Point mutants of a nanobody against a DUF4377 domain-containing protein

The starting design is a 122-residue nanobody (VHH) modelled against a DUF4377 domain-containing protein from Cytophagia, where it sits across a surface of strands and loops. All structures and all changes in binding described here come from calculation, and none has been checked by experiment.

Target sequence: MAKRAFLLLFFLLGSLSCSDNDIDIVEVEATVEDVRDVPGFEDCAWLLLFNGQQYKPSYLPPSYQEDGLQVRAKVELLTESASCNSSLELLRIEQIALAN

Starting design: QVQLQESGGGLVQPGGSLRLSCAASGYTLSSHKMNWVRQAPGEGREWVSGIGGKDGYTYYADSVKGRFTIARDNVKNTLYLLMDSLKSDDTAVYYCARLFINKATKTAEYYWGQGTQVTVSS

Computed backbone of the complex, before any changes:
């Protein structure tokens, strides 16, 4: 059955880009929070709340800087603590949109 | 009543290994991100490692990446930190911790254990 072997090889060649995954990107529904009025977090400004936890985005576009805004985002979870508070984890927003 | 209890700390030589444990009661560890945080003498608390609640993703500070492993046993409701290749700079009190910022009350909710001392020295 030589035809099936050629199809498997074609599949393997098409999947070579997956062998080097070092980025952990997840899609979330999050709430934007302004935490400047929370003691101990004055320098953090904008956080994203999802899955019961707040995260510090490395950059939040100004059009999404509204306390309580519901968003759908693709985020890369980073391995660093936020400089504004070491108990917070950094993330990078790859995509963001309003969650209707 | 929520309680977190760390254990497994001790005195080890450089290059040694330890496994820290955090037993939780009154609180389900898989519901939220859990963290290991450490505090060396005269320093602030430093985030070491975290594990996501539902998604289970693991995270590490650059200073411990490749040497430490965080894990969670949901049946035993227990968080672990396996520490290998320990250095003198790892000497600290280690805490398992959860942070949540409550915007409605404008407060940060910290759940800390009592801590367990890790000392890496001759």
């Amino acid at each position: 059955m030589a035809k099936r072997a050629f199809l498997l090889l074609f599949f393997l060649l098409g999947s070579l880009s997956c062998s080097d995954n070092d980025i952990d990107i997840v899609e979330v529904e999050a709430t934007v929070e302004d935490v400047r009025d929370v003691p101990g977090f004055e320098d953090c400004a904008w956080l994203l709340l999802f899955n019961g936890q707040q995260y510090k985005p490395s950059y939040l576009p100004p059009s999404y800087q509204e306390d309580g805004l519901q968003v759908r985002a693709k985020v890369e979870l980073l391995t660093e603590s936020a400089s504004c508070n070491s108990s917070l984890e950094l993330l990078r927003i790859e995509q963001i949109a309003l969650a209707n | 009543q929520v309680q977190l209890q760390e254990s497994g700390g001790g005195l080890v030589q450089p290059g040694g290994s330890l496994r820290l444990s955090c037993a939780a009661s009154g609180y389900t560890l898989s519901s939220h991100k859990m963290n290991w945080v450490r505090q060396a003498p005269g320093e602030g608390r430093e985030w070491v490692s975290g594990i996501g609640g539902k998604d289970g993703y693991t995270y590490y500070a650059d200073s411990v990446k490749g040497r430490f492993t965080i894990a969670r046993d949901n049946v035993k409701n227990t968080l672990y930190l396996l520490m290998d290749s320990l250095k003198s700079d790892d000497t600290a009190v280690y805490y398992c911790a959860r942070l949540f910022i409550n915007k409605a009350t404008k407060t940060a909710e910290y759940y800390w254990g009592q801590g367990t001392q890790v000392t890496v020295s001759s």

Numbering is sequential along each chain and follows no antibody scheme. Target residues are labelled as such, and all others belong to the nanobody.

Most initial contacts come from CDR3. L99 and I101 form backbone hydrogen bonds to target Q53 and Q54, respectively, and join A108 around target F41. F100 lies against target Q54, K103 forms salt bridges with target D37 and D67, and K106 also pairs with target D37. Elsewhere, H32 meets target G52 and framework W47 meets target S86. Each mutant carries one mutation and is compared with the template, the best design up to that point.

F100H, in CDR3, reduces predicted binding. The phenylalanine rests against target Q54, whereas the histidine mutant cannot be placed reliably on the target. A smaller, more polar ring may cover this surface less well, but there are no dependable new contacts to confirm it.

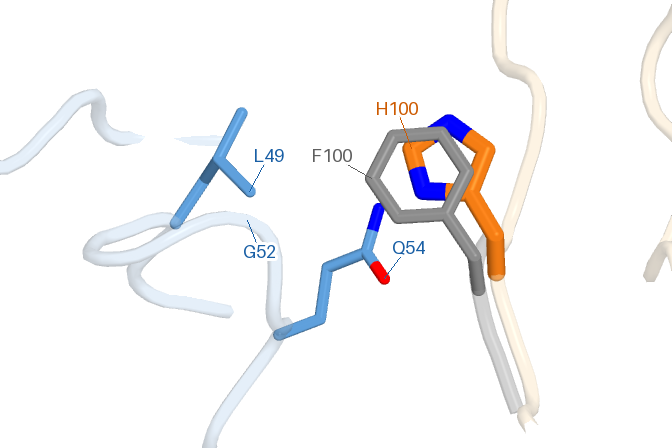
F100H is shown near target L49, G52 and Q54, with the old side chain in gray, the new one in orange and target residues in blue. Dashes in these pictures mark polar contacts in a single prediction; only those that persist from model to model count as bonds in the text.

K33F, in CDR1, leaves predicted binding essentially unchanged. The lysine only grazes target Q53 and E89. The phenylalanine contacts both, along with target S87, and its backbone hydrogen-bonds to target Q53. N35 and Y59 also gain contacts, but I101 loses its packing against target V35 and Q54, so gains and losses may cancel. The mutation is not kept.

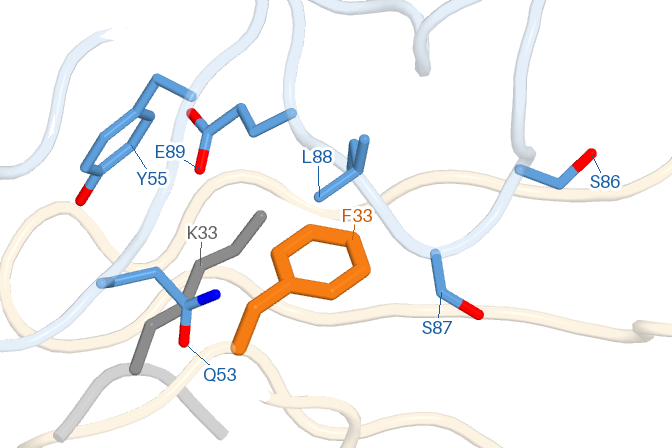
K33F is shown with target Q53, S87 and E89.

Y59K, in CDR2, is neither favored nor disfavored by the calculation. A marginal contact with target L78 gives way to equally marginal ones with target T79, E80 and S81. The nanobody shifts, bringing N35 against target S87 and Y57 against target E89, without evident benefit. The starting design remains the template.

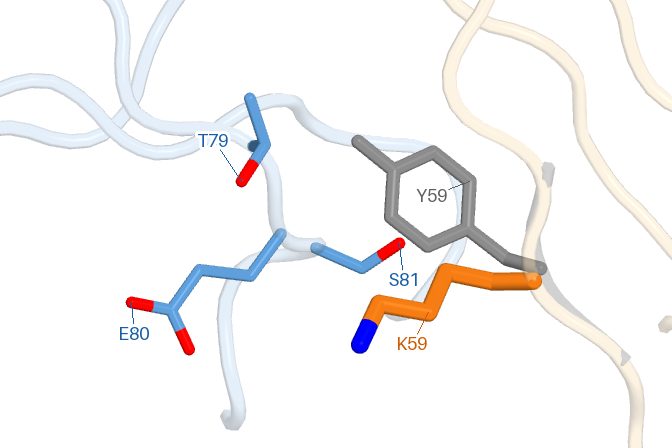
Y59K is shown beside target T79, E80 and S81, with the old binder superimposed on the new pose.

With L99N, in CDR3, predicted binding is reduced. The leucine sits among target F41, S87 and L88 while its backbone bonds to target Q53, and the mutant yields no trustworthy arrangement of the complex. Asparagine is close to leucine in size, so the likely problem is a polar amide among largely hydrophobic neighbors.

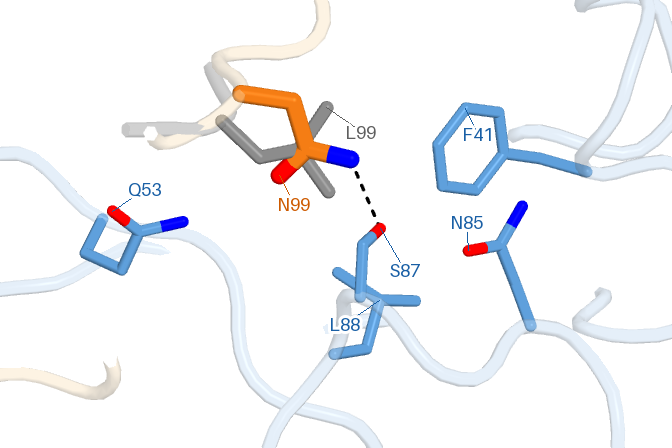
L99N is shown with target F41, Q53, S87 and L88.

D55N, in CDR2, improves predicted binding. The aspartate scarcely reaches target L77, while the asparagine settles against it and hydrogen-bonds to target E89. N35 gains contact with target S87 and Y59 with target L78 and T79, although I101 loses target V35. Because the two side chains have nearly the same shape, removing a negative charge near an acidic target loop is a plausible cause. This mutant becomes the template.

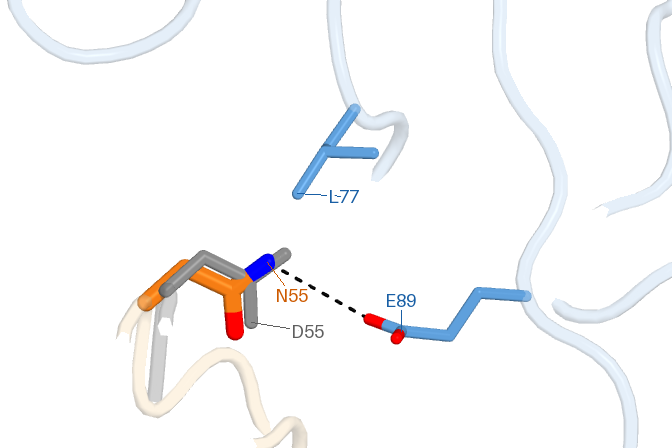
D55N is shown with target L77 and E89, with the old binder superimposed on the new pose.

The calculation disfavors N35F, in CDR1. Both side chains touch target S87, so the ring adds no new partner. Meanwhile, L99 loses target L88 and K103 loses its salt bridge to target D37, suggesting that the added bulk disturbs the seating of CDR3. N35 is retained.

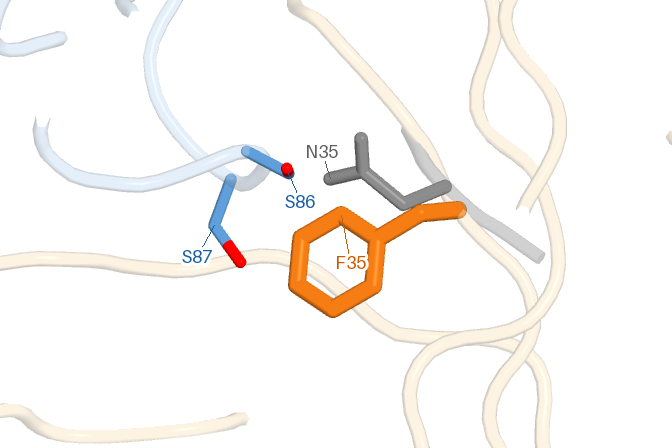
N35F is shown beside target S86 and S87.

K54I, in CDR2, is favored by the calculation. The lysine has no consistent partner, whereas isoleucine lies against target F50 and L77. Covering this hydrophobic patch appears to outweigh the loss of the hydrogen bond between N55 and target E89. The template now carries D55N and K54I.

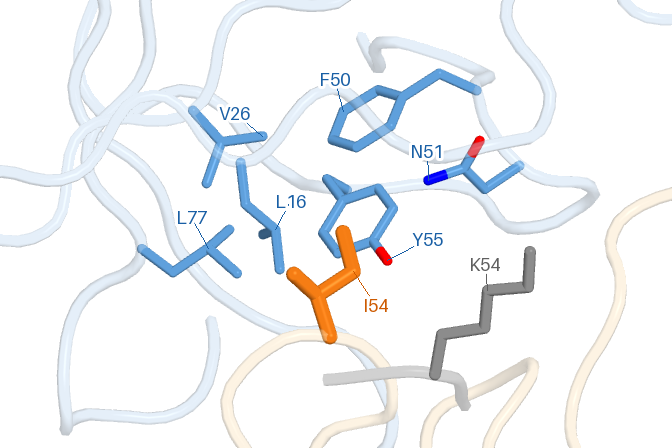
K54I is shown with target V26, F50, Y55 and L77.

K33F, made again on this template, gives no appreciable change in predicted binding. Here the lysine hydrogen-bonds to target S81 and the backbone of target S86, and contacts target S87 and E89. Phenylalanine trades those bonds for a backbone bond to target Q53 and contact with target L88. I54 and Y57 gain partners, while H32 loses interactions with target N51 and G52. The exchange seems even, and K33 stays.

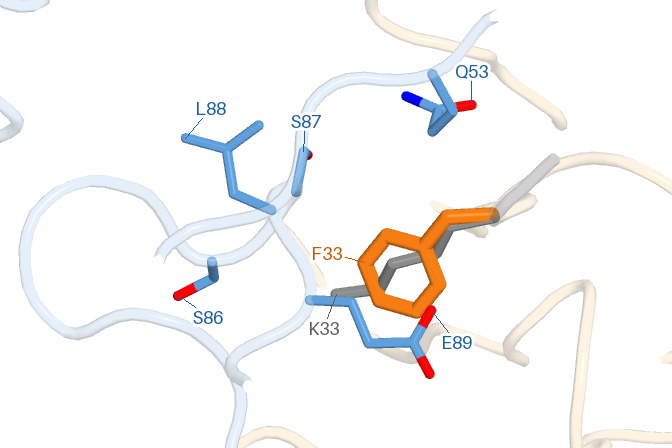
K33F is shown with target Q53, S86, S87, L88 and E89, with the old binder superimposed on the new pose.

Predicted binding is greatly reduced by I101W, in CDR3. The isoleucine fits against target V38, F41 and Q54 and makes a backbone hydrogen bond to the last of these. With tryptophan, no well-defined complex emerges. The indole is probably too large for the space that isoleucine fills.

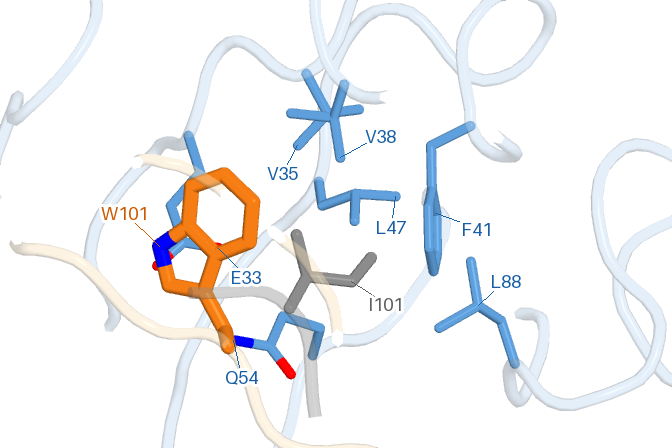
I101W is shown with target V35, V38, F41, L47 and Q54.

H32F, in CDR1, gives improved predicted binding. The histidine contacts target G52 and Q53 and hydrogen-bonds to the backbone of target N51 and G52. Phenylalanine keeps the packing without those bonds, and neighboring K33 gains a backbone bond to target Q53 while losing its bond to target S81. The contacts alone do not clearly explain the gain, though a nonpolar ring may cost less to bury. H32F joins the template.

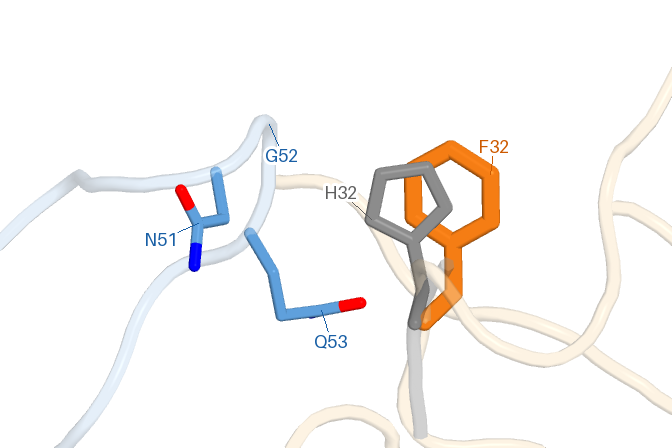
H32F is shown beside target N51, G52 and Q53.

K103Y, in CDR3, is strongly disfavored by the calculation. The lysine runs along target E33 and D34, hydrogen-bonds to the backbone of the latter, and forms salt bridges with target D37 and D67. Tyrosine touches target E33 and D67 but makes none of these polar interactions. The loss most likely reflects removal of a positive charge from an acidic cluster.

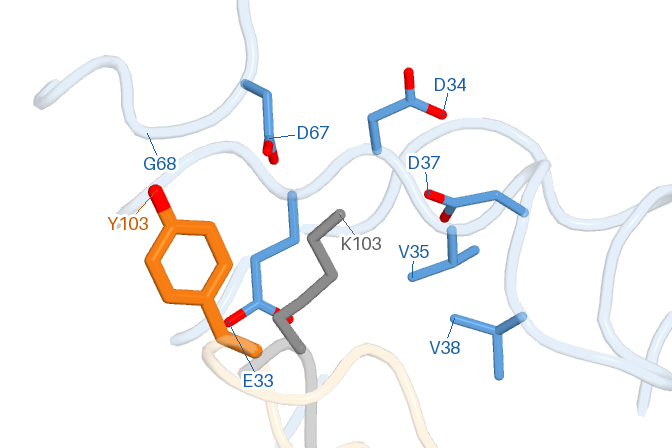
K103Y is shown with target E33, D34, D37 and D67.

F100L reduces predicted binding. In this template the phenylalanine covers target G52 and Q54, whereas leucine only brushes target G52, Q53 and Q54. Taken with the histidine mutant, this suggests that the position needs a broad, nonpolar ring, and that neither aromaticity nor hydrophobicity is enough alone.

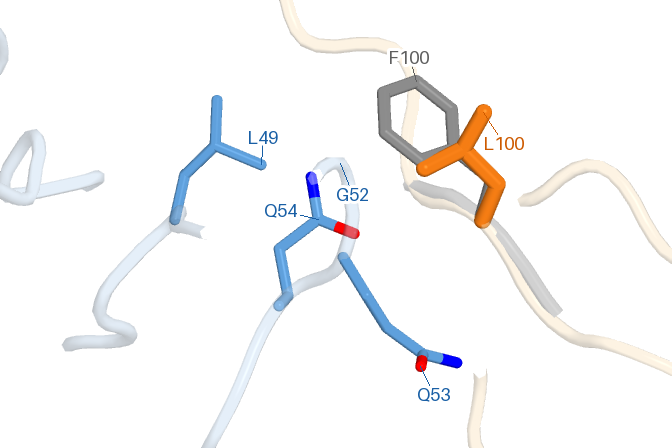
F100L is shown with target L49, G52, Q53 and Q54.

With Y59T, predicted binding is about the same. The tyrosine now lies along target T79, E80, S81 and E89, hydrogen-bonding to target E89 and the backbone of target L78. Threonine keeps contact with target E80 and bonds to target S81. Y57 loses target L77 and L78, but N55 takes over the bonds to target L78 and E89, and K33 regains its bond to target S81, which may compensate. The template keeps Y59.

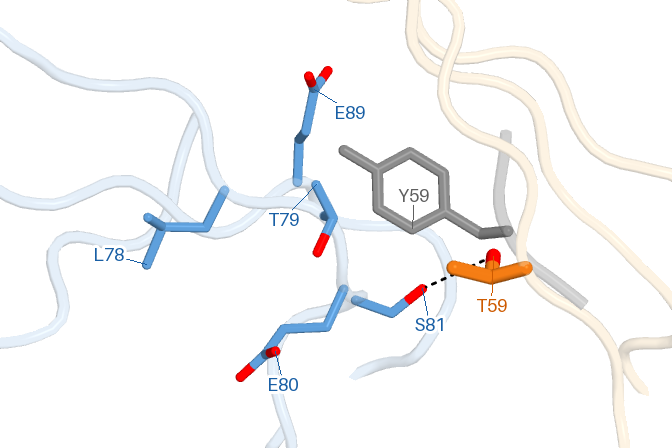
Y59T is shown with target L78, T79, E80, S81 and E89.

The calculation disfavors I54F. Both residues contact target F50 and L77, but phenylalanine reaches target V26 in place of target Y55, and Y57 loses its contact with target L77. The patch seems to suit a compact, branched side chain better than a larger ring, so I54 is retained.

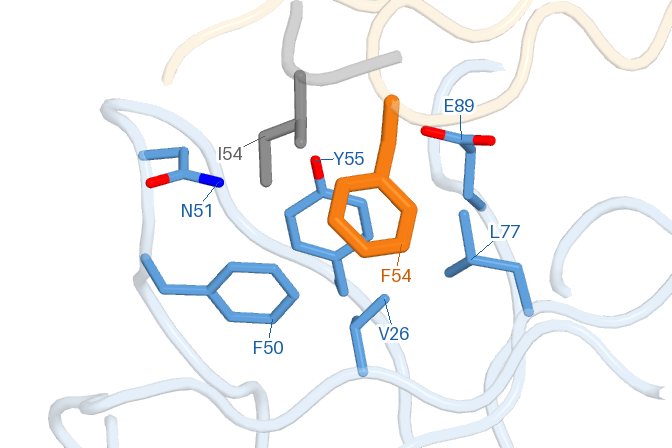
I54F is shown with target V26, F50, Y55 and L77.

I101A sharply reduces predicted binding. Alanine keeps the backbone bond to target Q54, still touches target V38 and F41, and adds target V35. However, packing against target Q54 is lost, as are the contacts of L99 with target L88 and F100 with target G52. A methyl group probably underfills the site, and together with the tryptophan result this points to a narrow size preference.

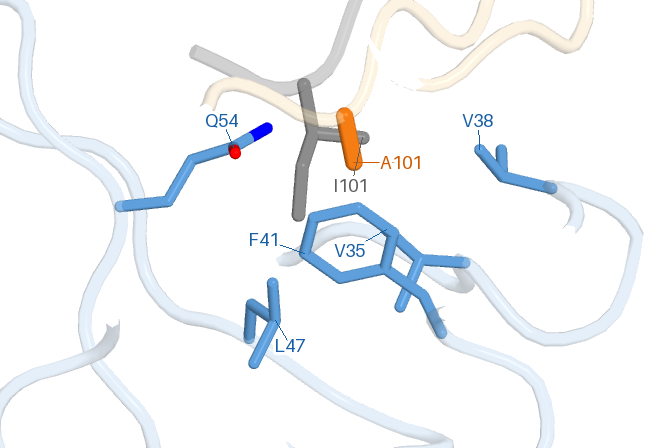
I101A is shown with target V35, V38, F41, L47 and Q54.

K33D is strongly disfavored by the calculation. The lysine hydrogen-bonds to the backbone of target S86 and S87 and lies against target E89. Aspartate gives up those bonds, engages target Q53 more closely, and places a negative charge near target E89. Since uncharged phenylalanine is tolerated on earlier templates, repulsion is a likelier explanation than loss of the positive charge alone.

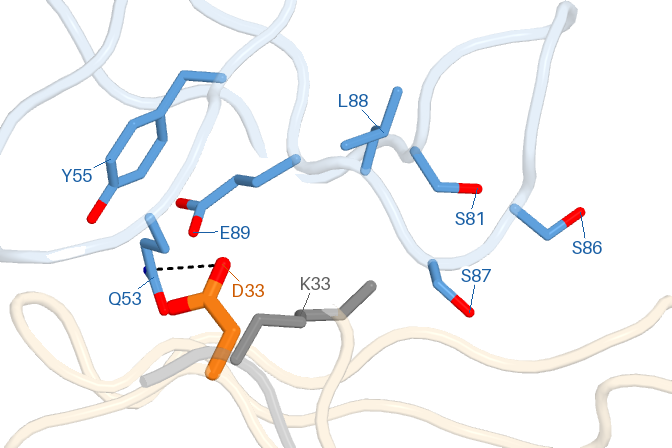
K33D is shown with target Q53, S86, S87 and E89.

The best design of the series carries H32F, K54I and D55N. Its predicted binding is greatly improved over the starting design, and its interface is modelled with confidence.

Final design: QVQLQESGGGLVQPGGSLRLSCAASGYTLSSFKMNWVRQAPGEGREWVSGIGGINGYTYYADSVKGRFTIARDNVKNTLYLLMDSLKSDDTAVYYCARLFINKATKTAEYYWGQGTQVTVSS

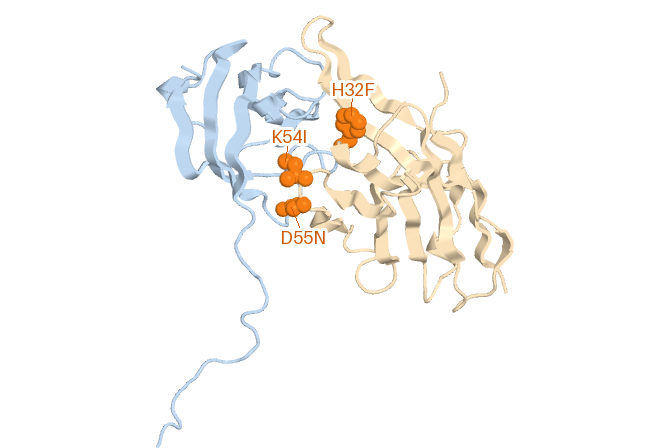
The whole final complex is shown with the target in pale blue, the nanobody in pale orange and the side chains that differ from the start as orange spheres.

Against this target, the predictions favor a closely fitted CDR3 core. L99 and I101 supply medium-sized aliphatic side chains around target F41 and backbone hydrogen bonds to target Q53 and Q54, while F100 lays a nonpolar ring over target G52 and Q54. Beside this core, they favor lysine at position 103, facing target D37 and D67. K106 adds a modelled salt bridge, but its importance is untested.

Outside CDR3, the calculation prefers phenylalanine to histidine at position 32, a branched hydrophobic residue at 54 against target F50, Y55 and L77, and a neutral amide at 55. Position 33 accepts lysine or phenylalanine, and position 59 tolerates tyrosine, lysine or threonine in the templates tested. The predictions argue against negative charge at 33 or 55 near target E89, polar replacements at 99 or 100, leucine at 100, bulky rings at 35 or 54, a much larger or smaller residue at 101, and loss of the positive charge at 103.